Engineer: The target is a bacterial prepilin-type N-terminal cleavage/methylation domain-containing protein: MLRALKNQKGFTFIESILTTLVLSIGLWGTMALFQNATSNVSTSNWQVIATQLANEKLENIIADKKFQGYNTIDSTNYPNETLSAPYQGLQRNVTITEVSPADFSTPEPYSGYKLITVEVVWSQEVGSLGSVNVSTLLTNYT

The starting design is a 76-residue minibinder: SEEEELESLIEELESLSEGQAEFQEESLARLQEVFDESGYKSPEYQELLEDFNEKSEEYESSLISTAPEIVKIIHN

Predicted structure:
């Protein structure tokens, strides 16, 4: 298998392995809890709602990469958003960094790997208590 | 062998990714359930959120430590 992988450094086997890699790294995220916020009363579970909004944005970016290409996935194409009804008071921010495949964290231009992070933050006017960050990896090889 | 190592790494990465997806789905459902019962200021909700963040960071750390080894083999 390894010799076949190296002998087929074209698109078929390498693309399949990198597709598996991307699917396996998937969406991972954390939720920030700001326990000392002065306005803690809320009728909505903003952590769950914010996670859904972040995942929706990531899915759209993944689709954009597939149909418009890896190079179009750039911060200038995904400006910060102030969301409208029914999510008034939420902001959704996208950070895109091309990163080293050695750690998927250190910036490395032209690496072929982009770390995409979507942050959804809710304001104090809706009982602001925190944020959610969700990340995924995109590769130029798929 | 390198072939056995690559297969083991891919299996590990796939297992981590599947575990993370199941964990996220279950945790979001549980967070919603506890919120409906007690709200986000309850000790139960806050403890669950801390556990979610802790385990999410463990999955991220494992994925970031495993995936680069695969890339080295593929590009080497």
């Amino acid at each position: 298998m390894l010799r076949a992988l190296k002998n087929q450094k074209g698109f078929t086997f390498i693309e399949s392995i990198l597709t598996t890699l991307v699917l396996s790294i998937g969406l991972w995220g954390t939720m920030a809890l700001f326990q000392n916020a002065t306005s803690n009363v809320s009728t909505s579970n903003w952590q769950v709602i914010a996670t859904q909004l972040a995942n929706e944005k990531l899915e759209n970016i993944i689709a954009d990469k597939k149909f418009q290409g890896y190079n179009t996935i750039d911060s200038t194409n995904y400006p910060n958003e102030t969301l409208s009804a029914p999510y008034q008071g939420l902001q959704r921010n996208v950070t895109i960094t091309e990163v080293s495949p050695a750690d998927f964290s250190t910036p490395e231009p032209y690496s072929g790997y982009k770390l995409i992070t979507v942050e959804v933050v809710w304001s104090q006017e809706v009982g602001s208590l925190g944020s959610v960050n969700v990340s995924t990896l995109l590769t130029n090889y798929t | 062998s390198e072939e056995e190592e690559l297969e083991s790494l891919i299996e590990e990465l796939e297992s981590l990714s599947e575990g993370q997806a199941e964990f996220q789905e279950e945790s979001l459902a549980r967070l919603q359930e506890v919120f409906d019962e007690s709200g986000y200021k309850s000790p139960e909700y806050q403890e669950l959120l801390e556990d979610f963040n802790e385990k999410s960071e463990e999955y991220e750390s494992s994925l970031i430590s495993t995936a680069p080894e695969i890339v080295k083999i593929i590009h080497n």

Where does it sit?

Analyst: Its two helices, joined by a loop around position 40, cover the target's hydrophobic N-terminal region, the stretch from Trp28 to Leu33, the area around Asn45, and a patch including Phe104 and Tyr113. All structures and binding effects here are computed predictions, not measurements.

Engineer: The first step puts arginine in place of Ile64 and phenylalanine in place of Ala67, in the binder's second helix. What happens?

Analyst: Predicted affinity falls sharply. Ala67 originally rests against the target's Ile25 and Phe104, while Ile64 grazes its Asp103. The variant has no reliable pose, so crowding by the larger side chains is only a guess.

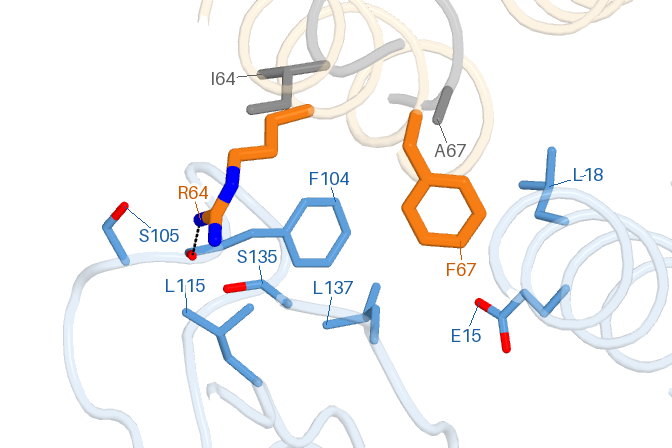
Arginine at 64 and phenylalanine at 67 near the target's Leu18, Phe104 and Leu137, with old side chains gray, new ones orange and target residues blue. Only one of the repeated predictions is pictured each time, with dashes for its possible hydrogen bonds; the text goes by what most predictions agree on, which may be fewer bonds.

Engineer: What about methionine in place of Leu31 and alanine in place of Ser56?

Analyst: That scores below the starting design. Position 31, in the first helix, still touches the target's Met31 but loses its backbone hydrogen bond to the target's Asn45. Alanine lacks the hydroxyl that Ser56 offers the backbone of the target's Gly29. Either loss could matter.

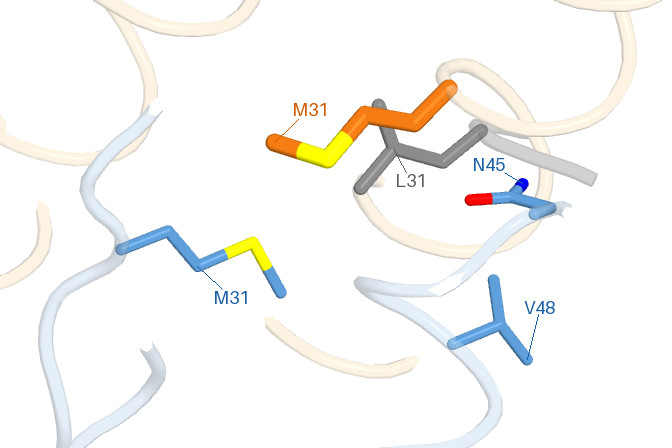
Methionine at 31 beside the target's Met31, Asn45 and Val48.

Engineer: And valine in place of both Leu6 and Leu49?

Analyst: The pair is predicted to weaken binding greatly. Leu6 only brushes the target's Leu5, but Leu49 lies against its Met31 and Leu33. Valine is shorter and less suited to helices, which may matter, though no dependable pose emerges to show it.

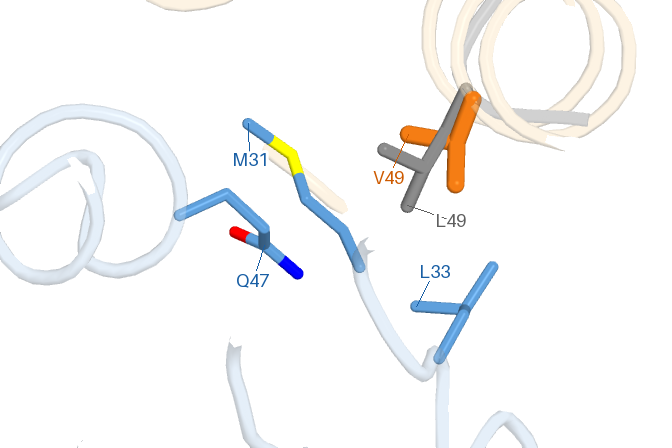
Valine at 49, laid onto the earlier pose, near the target's Met31, Leu33 and Gln47.

Engineer: How do lysine in place of Glu60 and valine in place of Pro68 fare?

Analyst: They outperform the starting design in silico, giving a new best design so far. The pose shifts, and position 60 trades its hydrogen bond and packing with the target's Trp28 for contact with its Ser24. Val68 keeps proline's contacts with the target's Ala102 and Phe104 and adds Asp103. Removing proline may also steady the second helix, but neither swap is isolated.

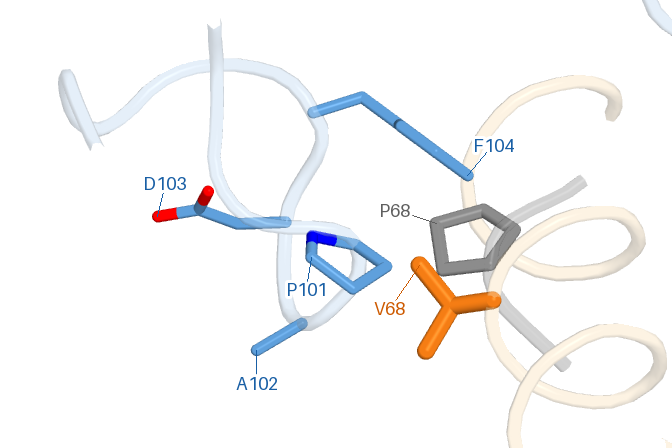
Valine at 68 beside the target's Pro101, Ala102, Asp103 and Phe104.

Engineer: Building on that, what about aspartate in place of Tyr40 and glutamate in place of Gln46?

Analyst: Predicted affinity is essentially unchanged, so neither is kept. In the loop, Tyr40 leans on the target's Thr30, whereas aspartate finds no lasting partner. Position 46 skims that threonine either way. Gains and losses elsewhere in the shifted pose may cancel.

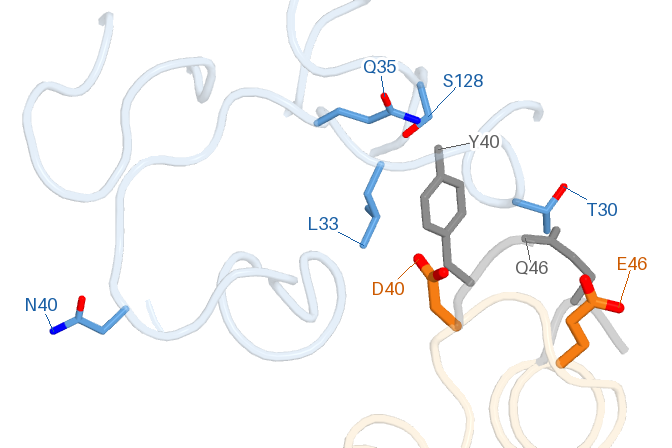
Aspartate at 40 and glutamate at 46 near the target's Thr30, Leu33 and Asn40.

Engineer: Suppose we take arginine in place of Leu13 and tryptophan in place of Tyr45?

Analyst: That is predicted to diminish binding. Arg13 keeps leucine's contact with the target's Ile17 and adds hydrogen bonds to the backbone of its Ile17 and Leu18. Trp45 still meets the target's Gln47 but loses tyrosine's hydrogen bond to its Asn45. That loss, or a charge among hydrophobic residues, may outweigh the new bonds.

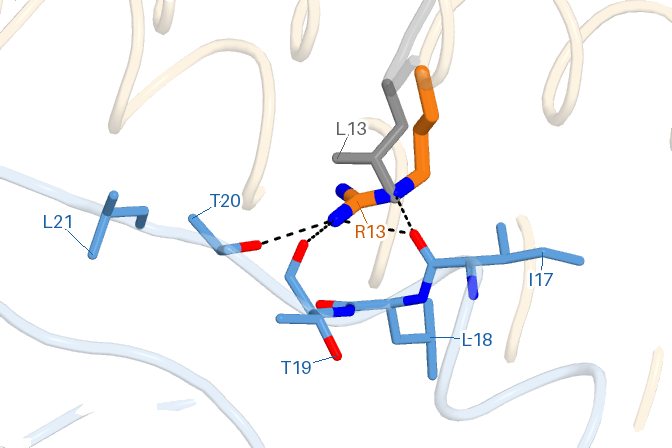
Arginine at 13 beside the target's Ile17, Leu18 and Leu21.

Engineer: What does alanine in place of Ile10 do, together with aspartate in place of Tyr40?

Analyst: Predicted affinity rises, and both swaps join the best design so far. Ala10 gives up isoleucine's contact with the target's Ile14, which the binder's Leu6 picks up. Asp40 touches the target's Met31 rather than Thr30. Aspartate brought no gain alongside Glu46, so alanine may be helping the first helix settle, though the credit is uncertain.

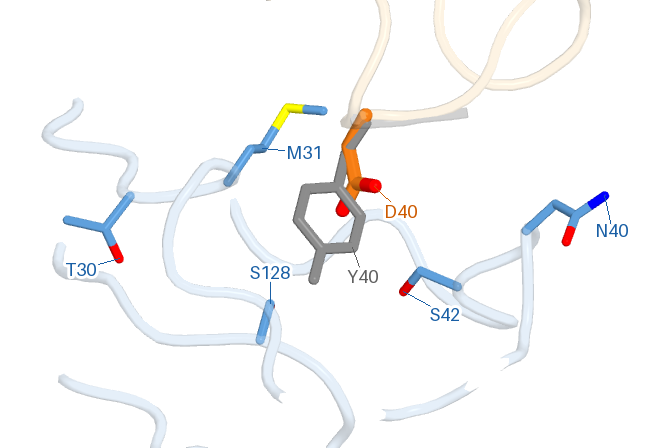
Aspartate at 40 near the target's Thr30, Met31 and Ser42.

Engineer: Next, valine in place of Leu31 and arginine in place of Ala67?

Analyst: This scores far below the best design so far, with no trustworthy pose. Beforehand, Leu31 lightly touches the target's Leu27, Asn45 and Val48, and Ala67 sits against its Phe104. Both larger residues tried at 67 accompany steep drops, suggesting limited room, although each comes with another swap.

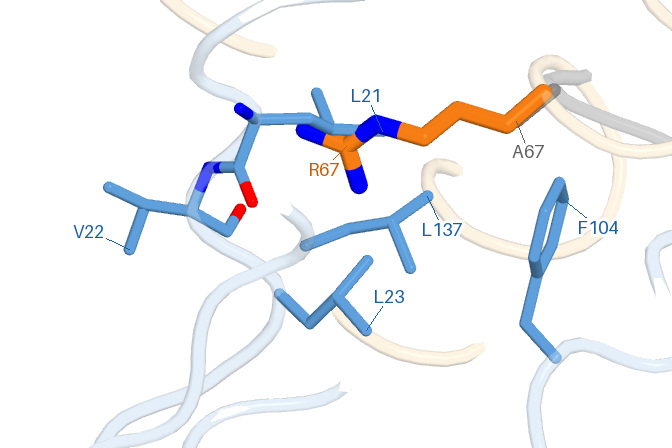
Arginine at 67, laid onto the earlier pose, near the target's Leu23, Phe104 and Leu137.

Engineer: And glutamate in place of Tyr45, with alanine in place of Ile64?

Analyst: The combination underperforms badly in silico and yields no convincing pose. Tyr45, early in the second helix, hydrogen-bonds to the target's Asn45 and lies against its Gln47, while Ile64 makes only glancing contacts. Losing the ring and hydroxyl seems the likelier cause.

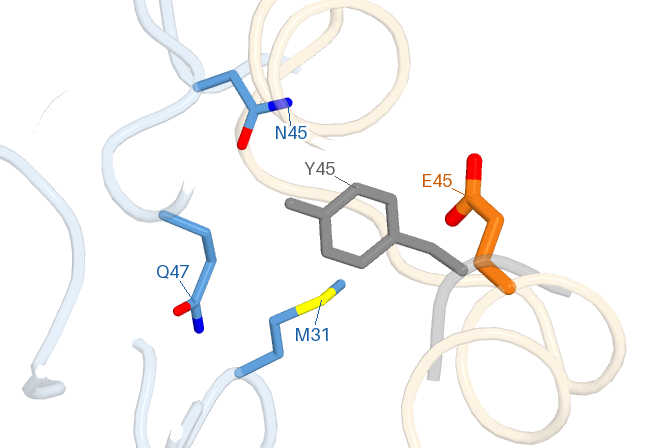
Glutamate at 45, laid onto the earlier pose, near the target's Met31, Asn45 and Gln47.

Engineer: What comes of methionine in place of Phe35 and serine in place of Asp40?

Analyst: They are predicted to weaken binding. Phe35 lies against the target's Ser44 and Asn45, but in the shifted pose methionine merely grazes its Thr43 and Gln47. Ser40 makes a backbone hydrogen bond with the target's Gln35, which perhaps cannot make up for the lost flat ring.

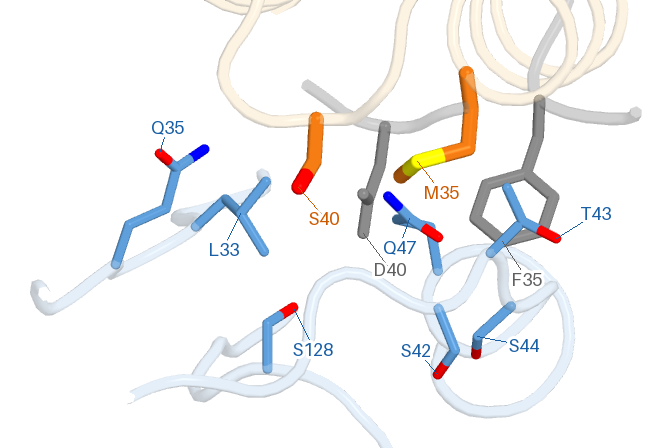
Methionine at 35 and serine at 40 near the target's Gln35, Thr43, Ser44 and Gln47.

Engineer: How about tyrosine in place of Gln20 and glutamine in place of Tyr45?

Analyst: Predicted affinity drops steeply, and the pose is too uncertain to read. Gln20 had touched the target's Val22, where a ring might not fit. Glutamine at 45 can form hydrogen bonds, but lacks tyrosine's reach and broad face.

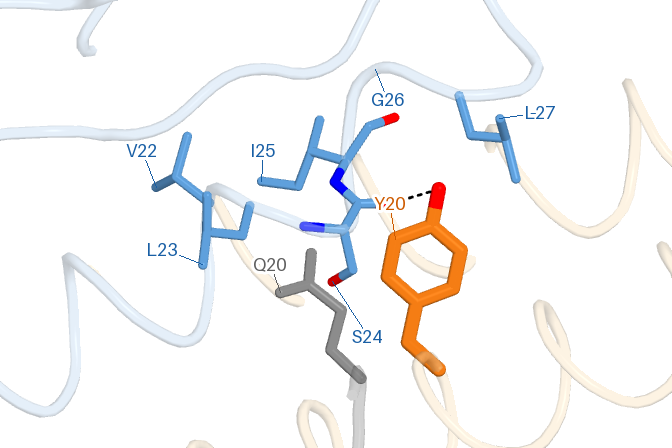
Tyrosine at 20 near the target's Val22, Ile25 and Leu27.

Engineer: Then leucine in place of Gln32 and tryptophan in place of Phe35?

Analyst: That step is predicted to diminish binding severely. Leu32 presses more closely on the target's Asn45, but Trp35 moves from its Ser44 and Asn45 to its Leu33. The pose shifts, and the binder's Tyr45 loses its hydrogen bond and its contact with the target's Gln47. The bigger ring may displace this whole cluster.

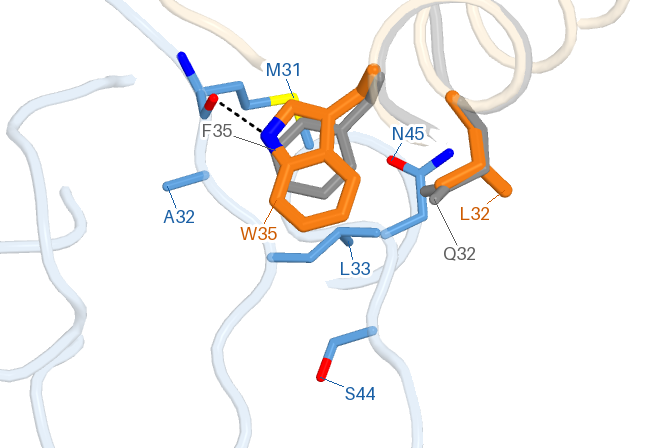
Leucine at 32 and tryptophan at 35 near the target's Leu33, Ser44 and Asn45, with the old binder laid onto the new pose.

Engineer: What about isoleucine in place of Glu3 and glutamate in place of His75, at opposite ends of the binder?

Analyst: They are predicted to boost binding, and become part of the best design so far. As the pose shifts, position 3 moves from the target's Leu5 to its Phe13, a natural partner for isoleucine. Glu75 keeps histidine's hydrogen bond to the target's Tyr113 and also nestles against it. Either end could supply the gain.

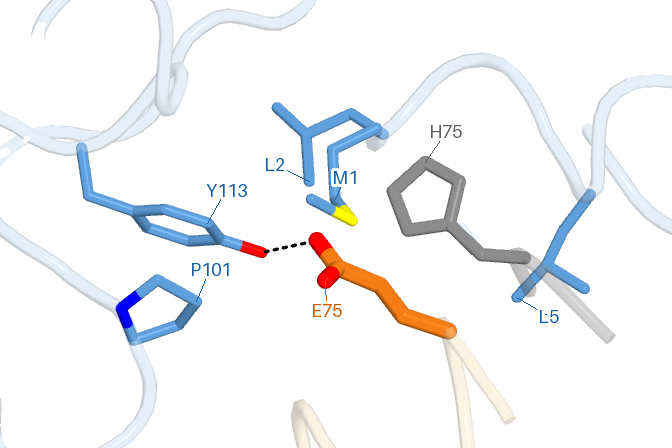
Glutamate at 75 near the target's Pro101 and Tyr113.

Engineer: And isoleucine in place of Leu28, with glutamine in place of Tyr45?

Analyst: The result scores well below the best design so far. Ile28 preserves leucine's contacts with the target's Val48 and Thr51. Gln45, in a shifted pose, holds none of tyrosine's contacts with the target's Leu33, Asn45 and Gln47, making it the stronger suspect.

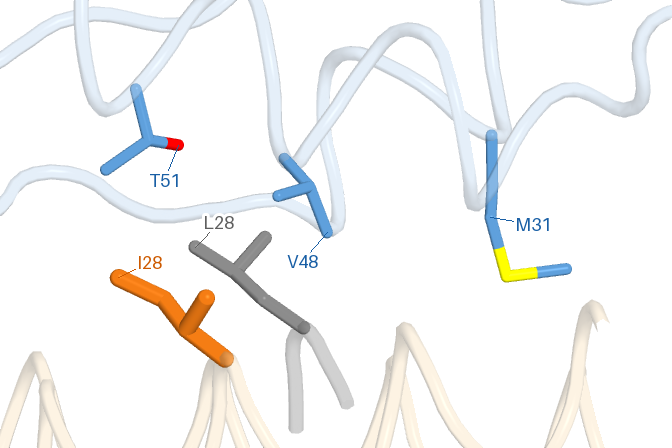
Isoleucine at 28 beside the target's Met31, Val48 and Thr51.

Engineer: What follows from phenylalanine in place of Ala10 and tyrosine in place of Gln32?

Analyst: Predicted affinity falls a long way. Ala10 skims the target's Ile17 and Thr20, whereas Phe10 reaches its Ile14. Tyr32 touches the target's Asn45, as glutamine does. These contacts don't explain the drop, but the binder adopts a different pose, possibly to accommodate the rings.

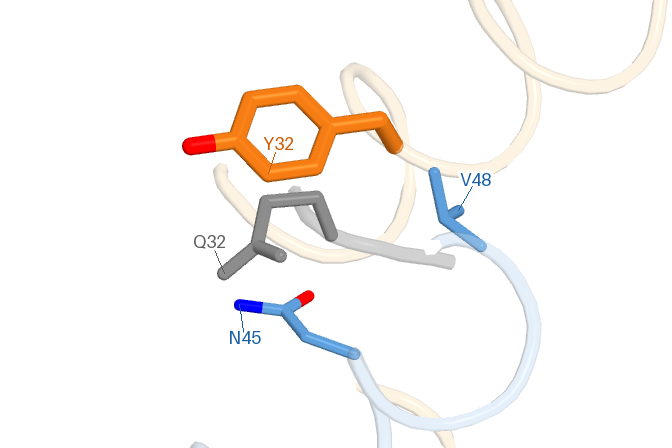
Tyrosine at 32 beside the target's Asn45 and Val48.

Engineer: Consider proline in place of Glu14 and phenylalanine in place of Tyr45.

Analyst: This underperforms heavily in silico, leaving no credible pose. Glu14 only brushes the target's Ser24, but proline tends to break helices. Phenylalanine lacks the hydroxyl that presumably bonds to the target's Asn45. Either could be responsible.

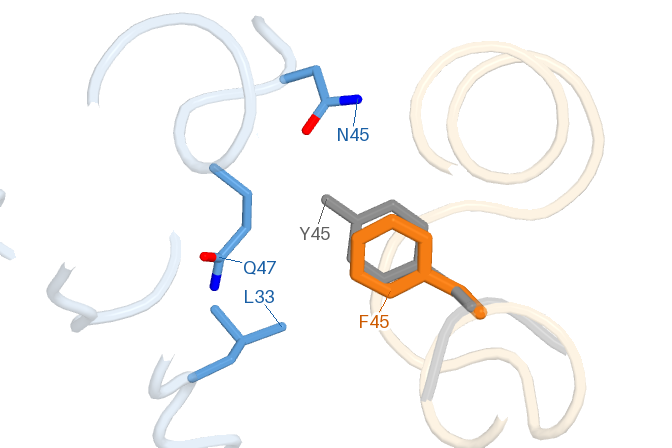
Phenylalanine at 45, laid onto the earlier pose, near the target's Leu33, Asn45 and Gln47.

Engineer: How do asparagine in place of Ser56 and tyrosine in place of Glu75 compare?

Analyst: They score below the best design so far. Asn56 loses the hydrogen bond to the backbone of the target's Gly29 and just grazes its Trp28. Tyr75 loses the bond to the target's Tyr113. Neither bulkier residue appears to fit its predecessor's polar contact.

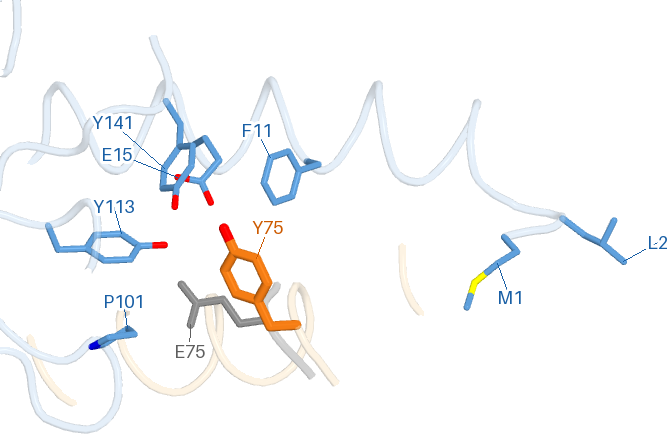
Tyrosine at 75 near the target's Pro101, Tyr113 and Tyr141.

Engineer: And valine in place of Leu13, with glutamine in place of Glu75?

Analyst: Predicted affinity holds about level, so neither is adopted. Position 13 moves from the target's Leu21 and Ser24 to its Thr20. Gln75 lets go of the target's Tyr113 and only brushes its Pro101, suggesting that hydrogen bond is dispensable, unless valine compensates.

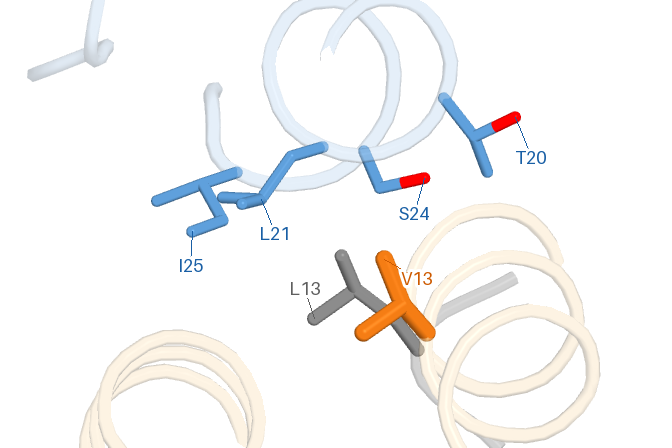
Valine at 13 near the target's Thr20, Leu21 and Ser24.

Engineer: Which design comes out best overall?

Analyst: The one carrying Ile3, Ala10, Asp40, Lys60, Val68 and Glu75: SEIEELESLAEELESLSEGQAEFQEESLARLQEVFDESGDKSPEYQELLEDFNEKSEEYKSSLISTAVEIVKIIEN

It scores far above the start, and its modelled interface is confident.

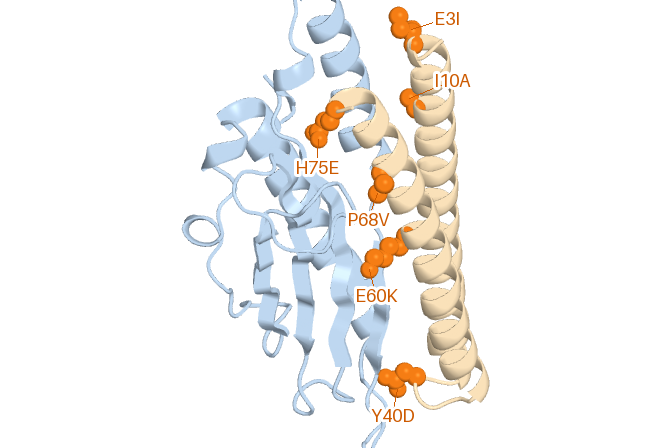
The final complex, target pale blue and binder pale orange, with side chains that differ from the start as orange spheres.

Engineer: So what does this target want from a binder?

Analyst: The predictions favor tyrosine at binder position 45, with Phe35 nearby, against the target's Asn45. Every step replacing either scores lower, though swaps always come in pairs. The binder's Leu31, Leu49 and Phe52 cover the target's Met31, Leu28 meets its Val48 and Thr51, and a small hydroxyl at 56 reaches its Gly29 backbone.

They also favor hydrophobic Ile3 and Leu6 against the target's Phe13, and Ile64, a small Ala67 and Val68 around its Phe104. Alanine suits position 10, aspartate fits the loop at 40, and Lys60 ends up against the target's Trp28. Glutamate at 75 pairs with the target's Tyr113, though glutamine appears tolerated.

They count against bulky residues at 10 and 67, rings at 75 as large as tyrosine, shortened leucines at 31 and 49, proline within the helices, and anything that pulls the binder's Tyr45 away from the target's Asn45.